The target is a nuclear transport factor 2 family protein from the Terrabacteria group. Its binding site spans a helix, neighbouring strands and nearby loops, and mixes nonpolar side chains with polar and charged ones.

Target sequence: MIDETMKTLTEELISRGTSYDIDFLKRVYADNLKFVRILPDNTVQILSKQDNIDFFQALKDSGAAPLNTAHTILFADSDGEAGTIVLKRRMSQGSQEQDFLFTITWKKRSENWQIVQEIVAVLSE

The starting design is a minibinder of 82 residues: MENSDKIAVVISQLVWLLDMLNGSSSSEDEEKKTLEIYLDGKLVATLPVPEKNADVIKDLIDRMKKRFDFEAKFSDEDEEEQ

Co-folded model of the target and the binder:
């Protein structure tokens, strides 16, 4: 059972993020965003909203091709005020494709949903 | 954020950017420059950067320098300071 609100929000995030819509990213990321990256050696890195904006702005300025939008939703649930979605994306890294697990926590603020936490981990075989 | 956490963010952002730009391509045959990263005057990391990505790497470095205190330069730039 996949919550339709979480699905719609996250699919728009994927579509706009992969095409480097910086103004959209500035709007949907909460100012106190915690972006968590878990590396293969279990190192945990915490990035801010501005860290993510800087990264995607550099990609946009480089003229990079849009990123892959393919994904599989594994879990999505919400209570209308906050929600969580888990998805897998298969993305290239070096000469091999790898699966990345994304967990995104959304929170409704007034009439707008924002991302307050996102966790990305590489799935090993 | 402590300095060690900040430099880990810097390195990770640069590596991730390179991965996204070069993902499906072999980079073994590409000419690469060595990027040196310094914290408090000490070399803390080196990254091989394909020459084609040097400008975008410099752009991200310039953006991160506004918020993080570190130095970065390509190793061939040291040869010119003498």
């Amino acid at each position: 059972m996949i919550d339709e609100t979480m699905k719609t929000l996250t699919e728009e995030l994927i579509s706009r993020g992969t095409s480097y819509d910086i103004d959209f990213l500035k709007r949907v990321y909460a100012d106190n965003l915690k972006f968590v990256r878990i590396l293969p050696d279990n190192t945990v890195q915490i990035l801010s909203k501005q860290d993510n904006i800087d990264f995607f702005q550099a990609l946009k300025d480089s003229g990079a091709a849009p990123l892959n939008t393919a994904h599989t939703i594994l879990f999505a649930d919400s209570d209308g005020e906050a929600g969580t979605i888990v998805l897998k994306r298969r993305m290239s890294q070096g000469s091999q494709e790898q699966d990345f697990l994304f967990t995104i926590t959304w929170k409704k603020r007034s009439e707008n949903w924002q991302i307050v936490q996102e966790i990305v981990a590489v799935l090993s075989e | 954020m402590e300095n060690s956490d900040k430099i880990a963010v810097v390195i990770s952002q640069l590596v991730w950017l390179l991965d996204m730009l070069n993902g499906s391509s072999s980079s073994e045959d590409e000419e690469k420059k060595t990027l040196e990263i310094y914290l408090d005057g000490k070399l803390v990391a080196t990254l091989p950067v394909p020459e084609k990505n040097a400008d975008v790497i410099k752009d991200l470095i310039d953006r991160m320098k506004k918020r993080f205190d570190f130095e970065a330069k390509f190793s061939d730039e040291d040869e010119e300071e003498q």

The binder's first helix lies against target strand residues such as Arg37 and Gln45 and reaches Phe55 and Leu59 on the target helix. Its second helix follows that target helix from Gln50 to Ser62. All structures and outcomes here are computed rather than measured, with each ranking reflecting how a structure prediction model rates the variant's interface.

Q: Binder Gly23, in a loop, only grazes target Ser92, Gly94 and Ser95. What comes of changing Gly23 to Ser?

A: The variant ranks about the same, so the starting design stays. The serine rests against target Ser92 and forms a backbone hydrogen bond with it, but this contact at the edge of the site seems to add little.

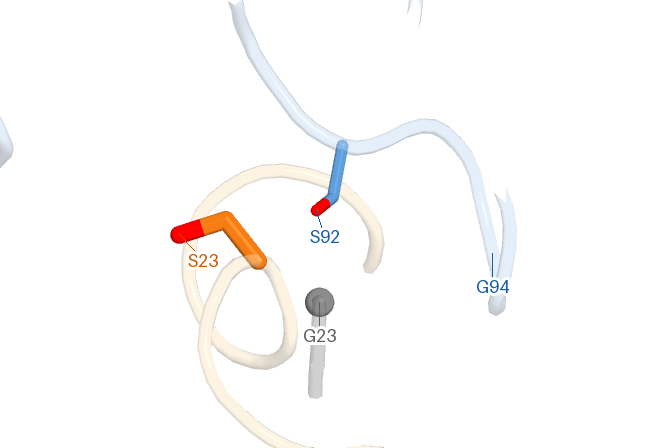
Gly23 to Ser, with the old residue in gray, the new one in orange, and target Ser92 and Gly94 in blue. Dashes in these pictures mark polar contacts in a single prediction; the text goes by what most predictions agree on, which may be fewer bonds.

Q: In the binder's first helix, Ser12 hydrogen bonds to target Arg37 and Gln45. How does Ser12 to Thr fare?

A: It ranks far better and becomes the best design so far. Threonine keeps the hydrogen bond to Gln45, loses the one to Arg37, and packs against both residues. Binder Val9 also gains contact with Gln45. The likely advantage is threonine's extra methyl group, which fills space against the target strands while the hydroxyl remains available for bonding.

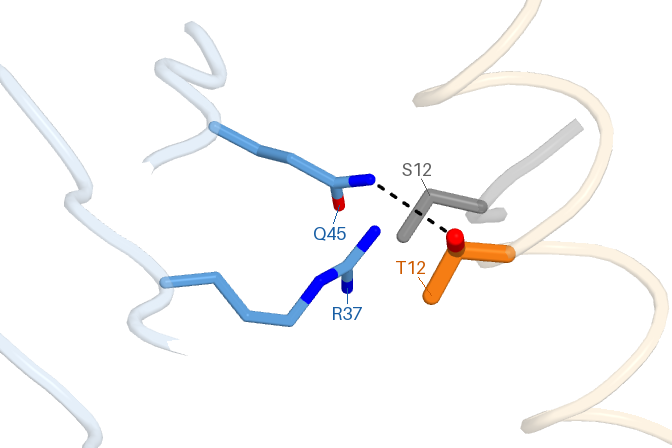
Ser12 to Thr beside target Arg37 and Gln45.

Q: On the same binder helix, Trp16 lies against target Arg37, Phe55, Phe100 and Val122, and Leu21 touches target Leu59. What happens with Trp16 to Asn plus Leu21 to Tyr?

A: The pair ranks far worse and is dropped. The model cannot place the binder with confidence, so there are no new contacts to read. A small polar asparagine probably cannot cover the largely nonpolar surface that tryptophan did, although the tyrosine may share the blame.

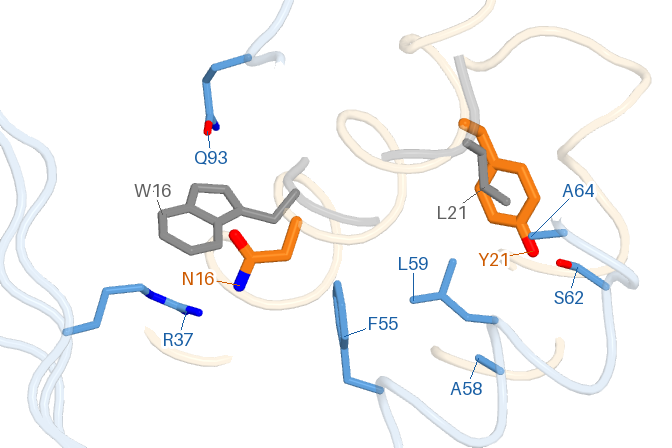
Trp16 to Asn and Leu21 to Tyr, overlaid on the earlier design's pose near target Arg37, Phe55, Leu59 and Ser62.

Q: Binder Val15, also in the first helix, has no consistent contact with the target. What is the effect of Val15 to Lys?

A: The design ranks better, and Lys15 is carried forward with Thr12. The lysine does not reliably touch the target either, though elsewhere binder Phe68 now meets target Asp51. The contacts do not clearly explain the gain, which may be indirect.

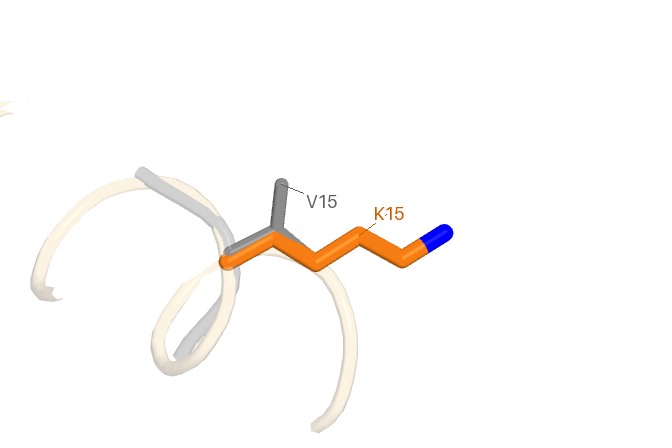
Val15 to Lys, with no target residue near enough to be drawn.

Q: Leu60, in the binder's second helix, sits against target Asp54, Phe55 and Ala58. Where does Leu60 to Met rank?

A: It comes out roughly level with the best design so far, and leucine stays. Methionine touches Asp54 and Phe55 but not Ala58. Binder Met1 picks up target Ile46, and binder Asp59 is no longer close to the like charge of target Asp61. One nonpolar side chain can apparently stand in for another of similar size here.

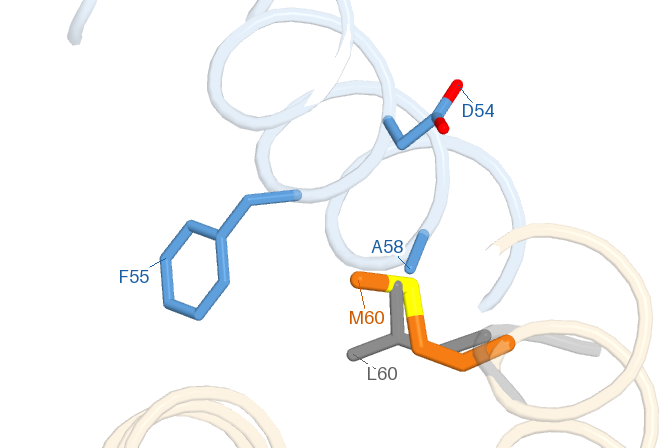
Leu60 to Met with target Asp54, Phe55 and Ala58.

Q: Binder Arg63, in the second helix, lies along target Asp54 and Gln57 and forms a salt bridge with target Asp61. What follows from Arg63 to Gln?

A: This variant ranks far worse and is set aside. No reliable binding pose emerges. Glutamine is shorter and uncharged, which suggests that this acidic stretch of the target helix calls for arginine's positive charge, its reach, or both.

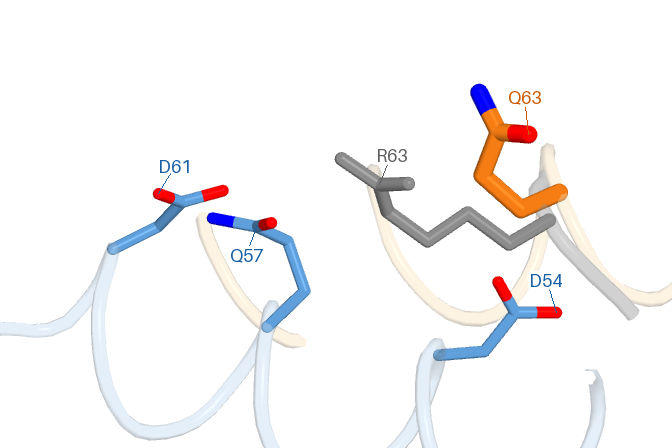
Arg63 to Gln, superimposed on the earlier design's pose with target Asp54, Gln57 and Asp61.

Q: Binder Arg63 pairs with target Asp61, while binder Phe68, in a loop, touches target Asp51. How do Arg63 to Asn and Phe68 to Lys do together?

A: They rank far worse, and neither is kept. The binder's placement becomes uncertain. Loss of the salt bridge is a plausible cause, and a positive charge added at position 68 does not rescue the design. The lysine's own effect cannot be separated out.

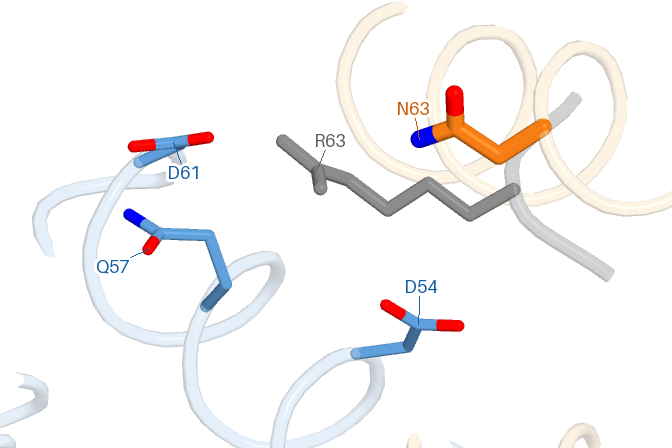
Arg63 to Asn, laid onto the earlier design's pose beside target Asp54, Gln57 and Asp61.

Q: Leu21, in the binder's first helix, contacts target Leu59. What does Leu21 to Phe do?

A: The ranking is essentially unchanged, so Leu21 remains. The ring keeps Leu59 and also reaches target Ser62. Other contacts shift both ways: binder Trp16 gains target Gln93, for example, while binder Leu60 loses target Phe55. There seems to be room for an aromatic ring here, but no net benefit.

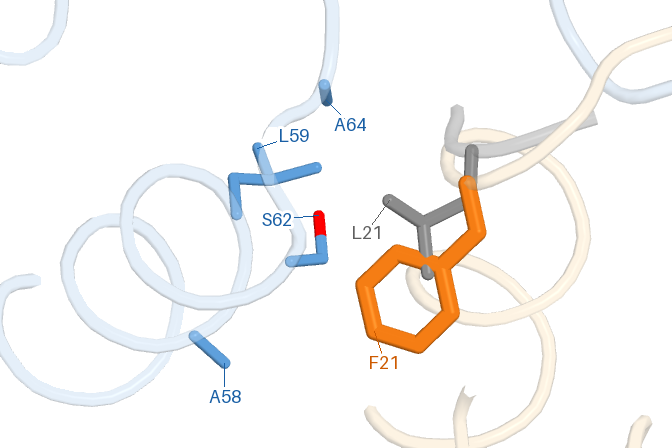
Leu21 to Phe among target Ala58, Leu59, Ser62 and Ala64.

Q: In the first helix, binder Gln13 hydrogen bonds to target Arg37 and touches target Leu47, while binder Trp16 covers target Arg37, Phe55, Phe100 and Val122. What is the result of Gln13 to Thr with Trp16 to Asp?

A: The combination ranks far worse and is discarded. Asp16 forms a salt bridge with target Arg37, hydrogen bonds to target Gln93 and still touches Phe55, but no longer reaches Phe100 or Val122. Thr13 only brushes the target. The new polar contacts apparently cannot repay the lost aromatic packing and glutamine hydrogen bond, though neither substitution is tested alone.

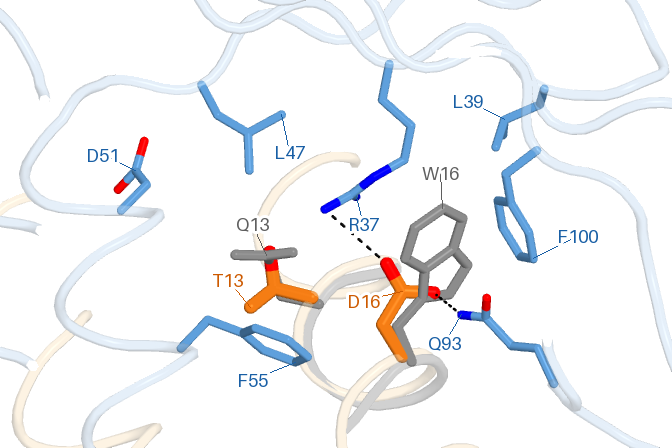
Gln13 to Thr and Trp16 to Asp, with target residues including Arg37, Leu47, Phe55, Gln93 and Phe100.

Q: Binder Val56, in the second helix, nestles against target Ala58 and Ser62. How does the design respond to Val56 to Trp?

A: It ranks far worse, and valine is retained. The prediction settles on no dependable arrangement of the complex. The helices probably approach closely at these small target residues, leaving too little space for tryptophan.

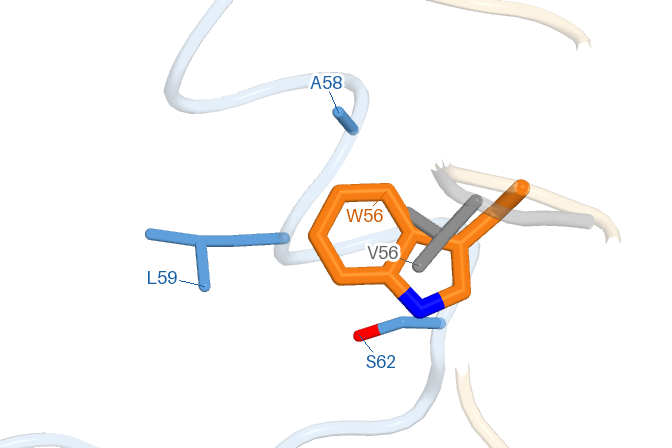
Val56 to Trp, overlaid on the earlier design's pose with target Ala58, Leu59 and Ser62.

Q: Binder Leu60 contacts Asp54, Phe55 and Ala58 on the target helix. What about Leu60 to Glu?

A: With glutamate the design ranks far worse, so the substitution is dropped. The model finds no convincing pose. A carboxylate here would probably be partly buried against Phe55 and repelled by Asp54, costs that neither leucine nor methionine pays.

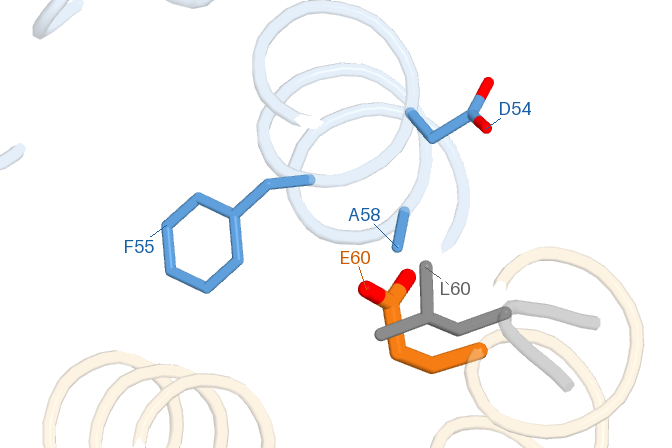
Leu60 to Glu next to target Asp54, Phe55 and Ala58.

Q: Arg67, in the binder's second helix, leans on target Gln50 and Asp51 and forms salt bridges with target Asp51 and Asp54. How does Arg67 to Ile compare?

A: It ranks far worse than the best design so far and is not kept. The pose is too uncertain to give new contacts. Short, nonpolar isoleucine presumably leaves the target aspartates without their positive partner.

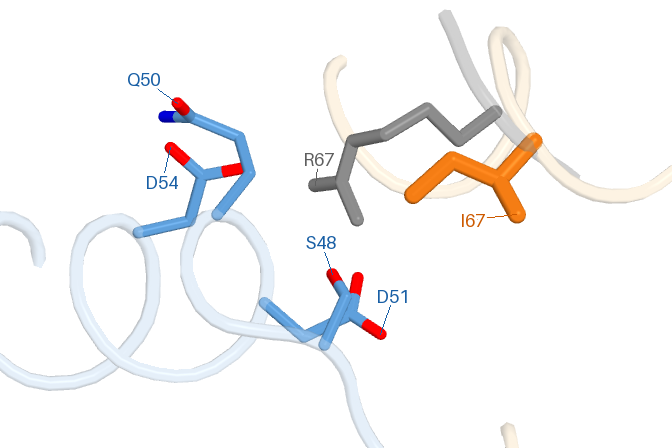
Arg67 to Ile with target Ser48, Gln50, Asp51 and Asp54.

Q: In the first helix, binder Thr12 touches target Arg37 and hydrogen bonds to target Gln45, while binder Leu17 meets target Phe55, Ala58 and Leu59. How does Thr12 to Ile with Leu17 to Tyr turn out?

A: Together they rank far worse, and both are dropped. The model cannot position the binder reliably. Isoleucine lacks the hydroxyl that serine and threonine offer Gln45, and tyrosine may crowd the target helix. Either or both could be responsible.

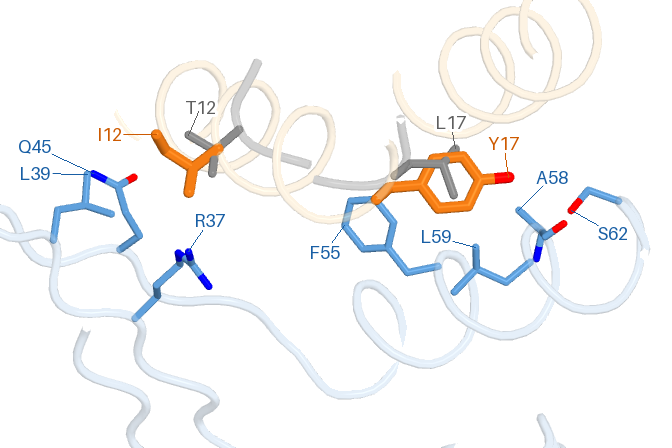
Thr12 to Ile and Leu17 to Tyr, with target residues including Arg37, Gln45, Phe55, Ala58 and Leu59.

Q: Besides its salt bridge to target Asp61, binder Arg63 packs along target Asp54 and Gln57. What happens on changing Arg63 to Leu?

A: The variant ranks far worse, and arginine stays. The binder again lacks a trustworthy placement. Since polar and nonpolar neutral replacements both do poorly, a long, positively charged side chain seems to be what matters.

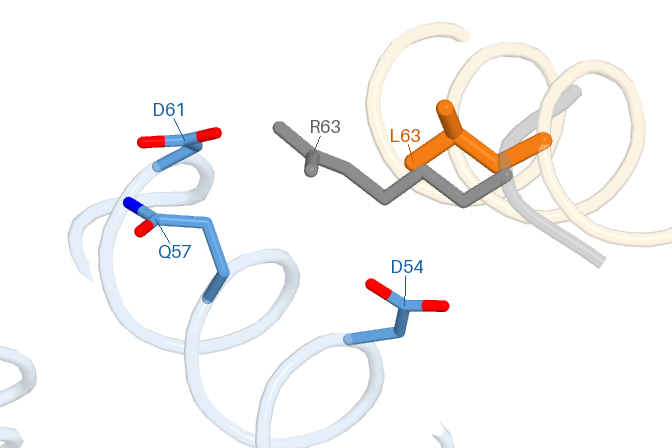
Arg63 to Leu, overlaid on the earlier design's pose with target Asp54, Gln57 and Asp61.

Q: Binder Leu60 rests against target Asp54, Phe55 and Ala58. Where does Leu60 to Ala leave the design?

A: It ranks far worse, so leucine remains. Alanine makes no consistent contact with the target, and binder Arg67 loses its packing against target Asp51 and its salt bridge with target Asp54. A methyl group is probably too small to span the gap between the helices, which may unsettle neighbouring contacts.

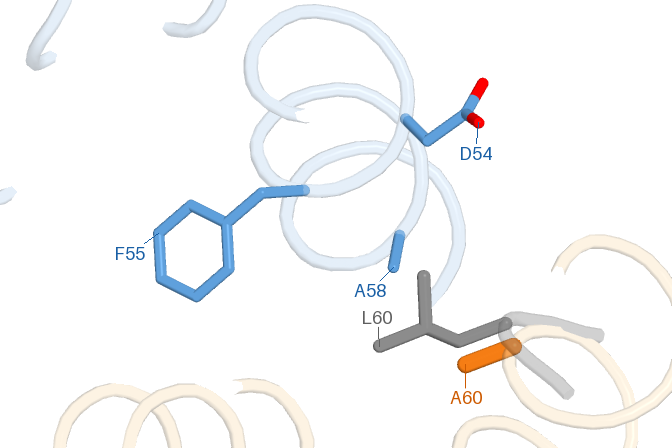
Leu60 to Ala opposite target Asp54, Phe55 and Ala58.

Q: In the first helix, binder Ala8 makes a backbone hydrogen bond to target Gln45, and binder Met20 lies against target Phe55 and Leu59. What comes of Ala8 to Ser plus Met20 to Ile?

A: The variant ranks better, and both substitutions are kept. Each new residue retains its predecessor's contacts. Binder Gln13 shifts from target Leu47 to target Phe55, and binder Leu21 gains target Ser62. The less flexible isoleucine may fit the nonpolar patch more snugly, but the contacts do not settle this, and neither substitution can be credited alone.

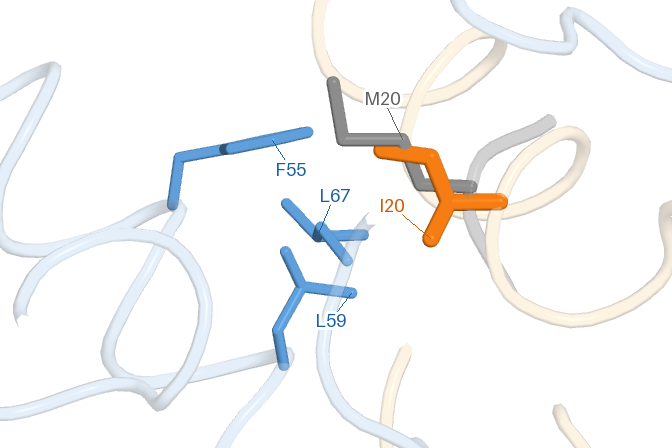
Met20 to Ile with target Phe55, Leu59 and Leu67.

The best design overall combines Ala8 to Ser, Ser12 to Thr, Val15 to Lys and Met20 to Ile. It ranks far better than the start, and its interface is predicted with confidence.

Final sequence: MENSDKISVVITQLKWLLDILNGSSSSEDEEKKTLEIYLDGKLVATLPVPEKNADVIKDLIDRMKKRFDFEAKFSDEDEEEQ

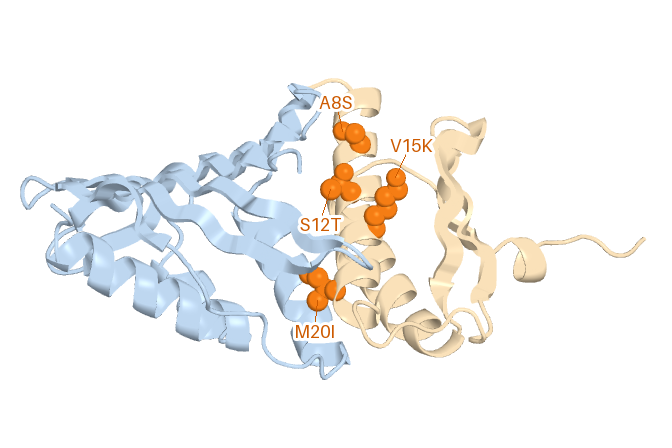
The whole final complex, with the target in pale blue, the binder in pale orange, and side chains that differ from the start as orange spheres.

Against this target, the predictions favor a nonpolar core around target Phe55 and Leu59, built from a large aromatic at binder position 16 and medium-sized nonpolar side chains at 17, 20 and 60. Beside it they favor threonine at 12, which offers both packing and a hydroxyl for target Gln45, and the best design keeps Gln13 bonded to target Arg37. On the second helix they favor compact valine at 56 and arginines at 63 and 67 to pair with target Asp51, Asp54 and Asp61. Phenylalanine at 21 and methionine at 60 are tolerated without gain. The predictions argue against neutral replacements for either arginine, great bulk at 56, and a tiny or acidic residue at 60. Small polar residues at 16 also look best avoided, though that evidence comes only from paired substitutions.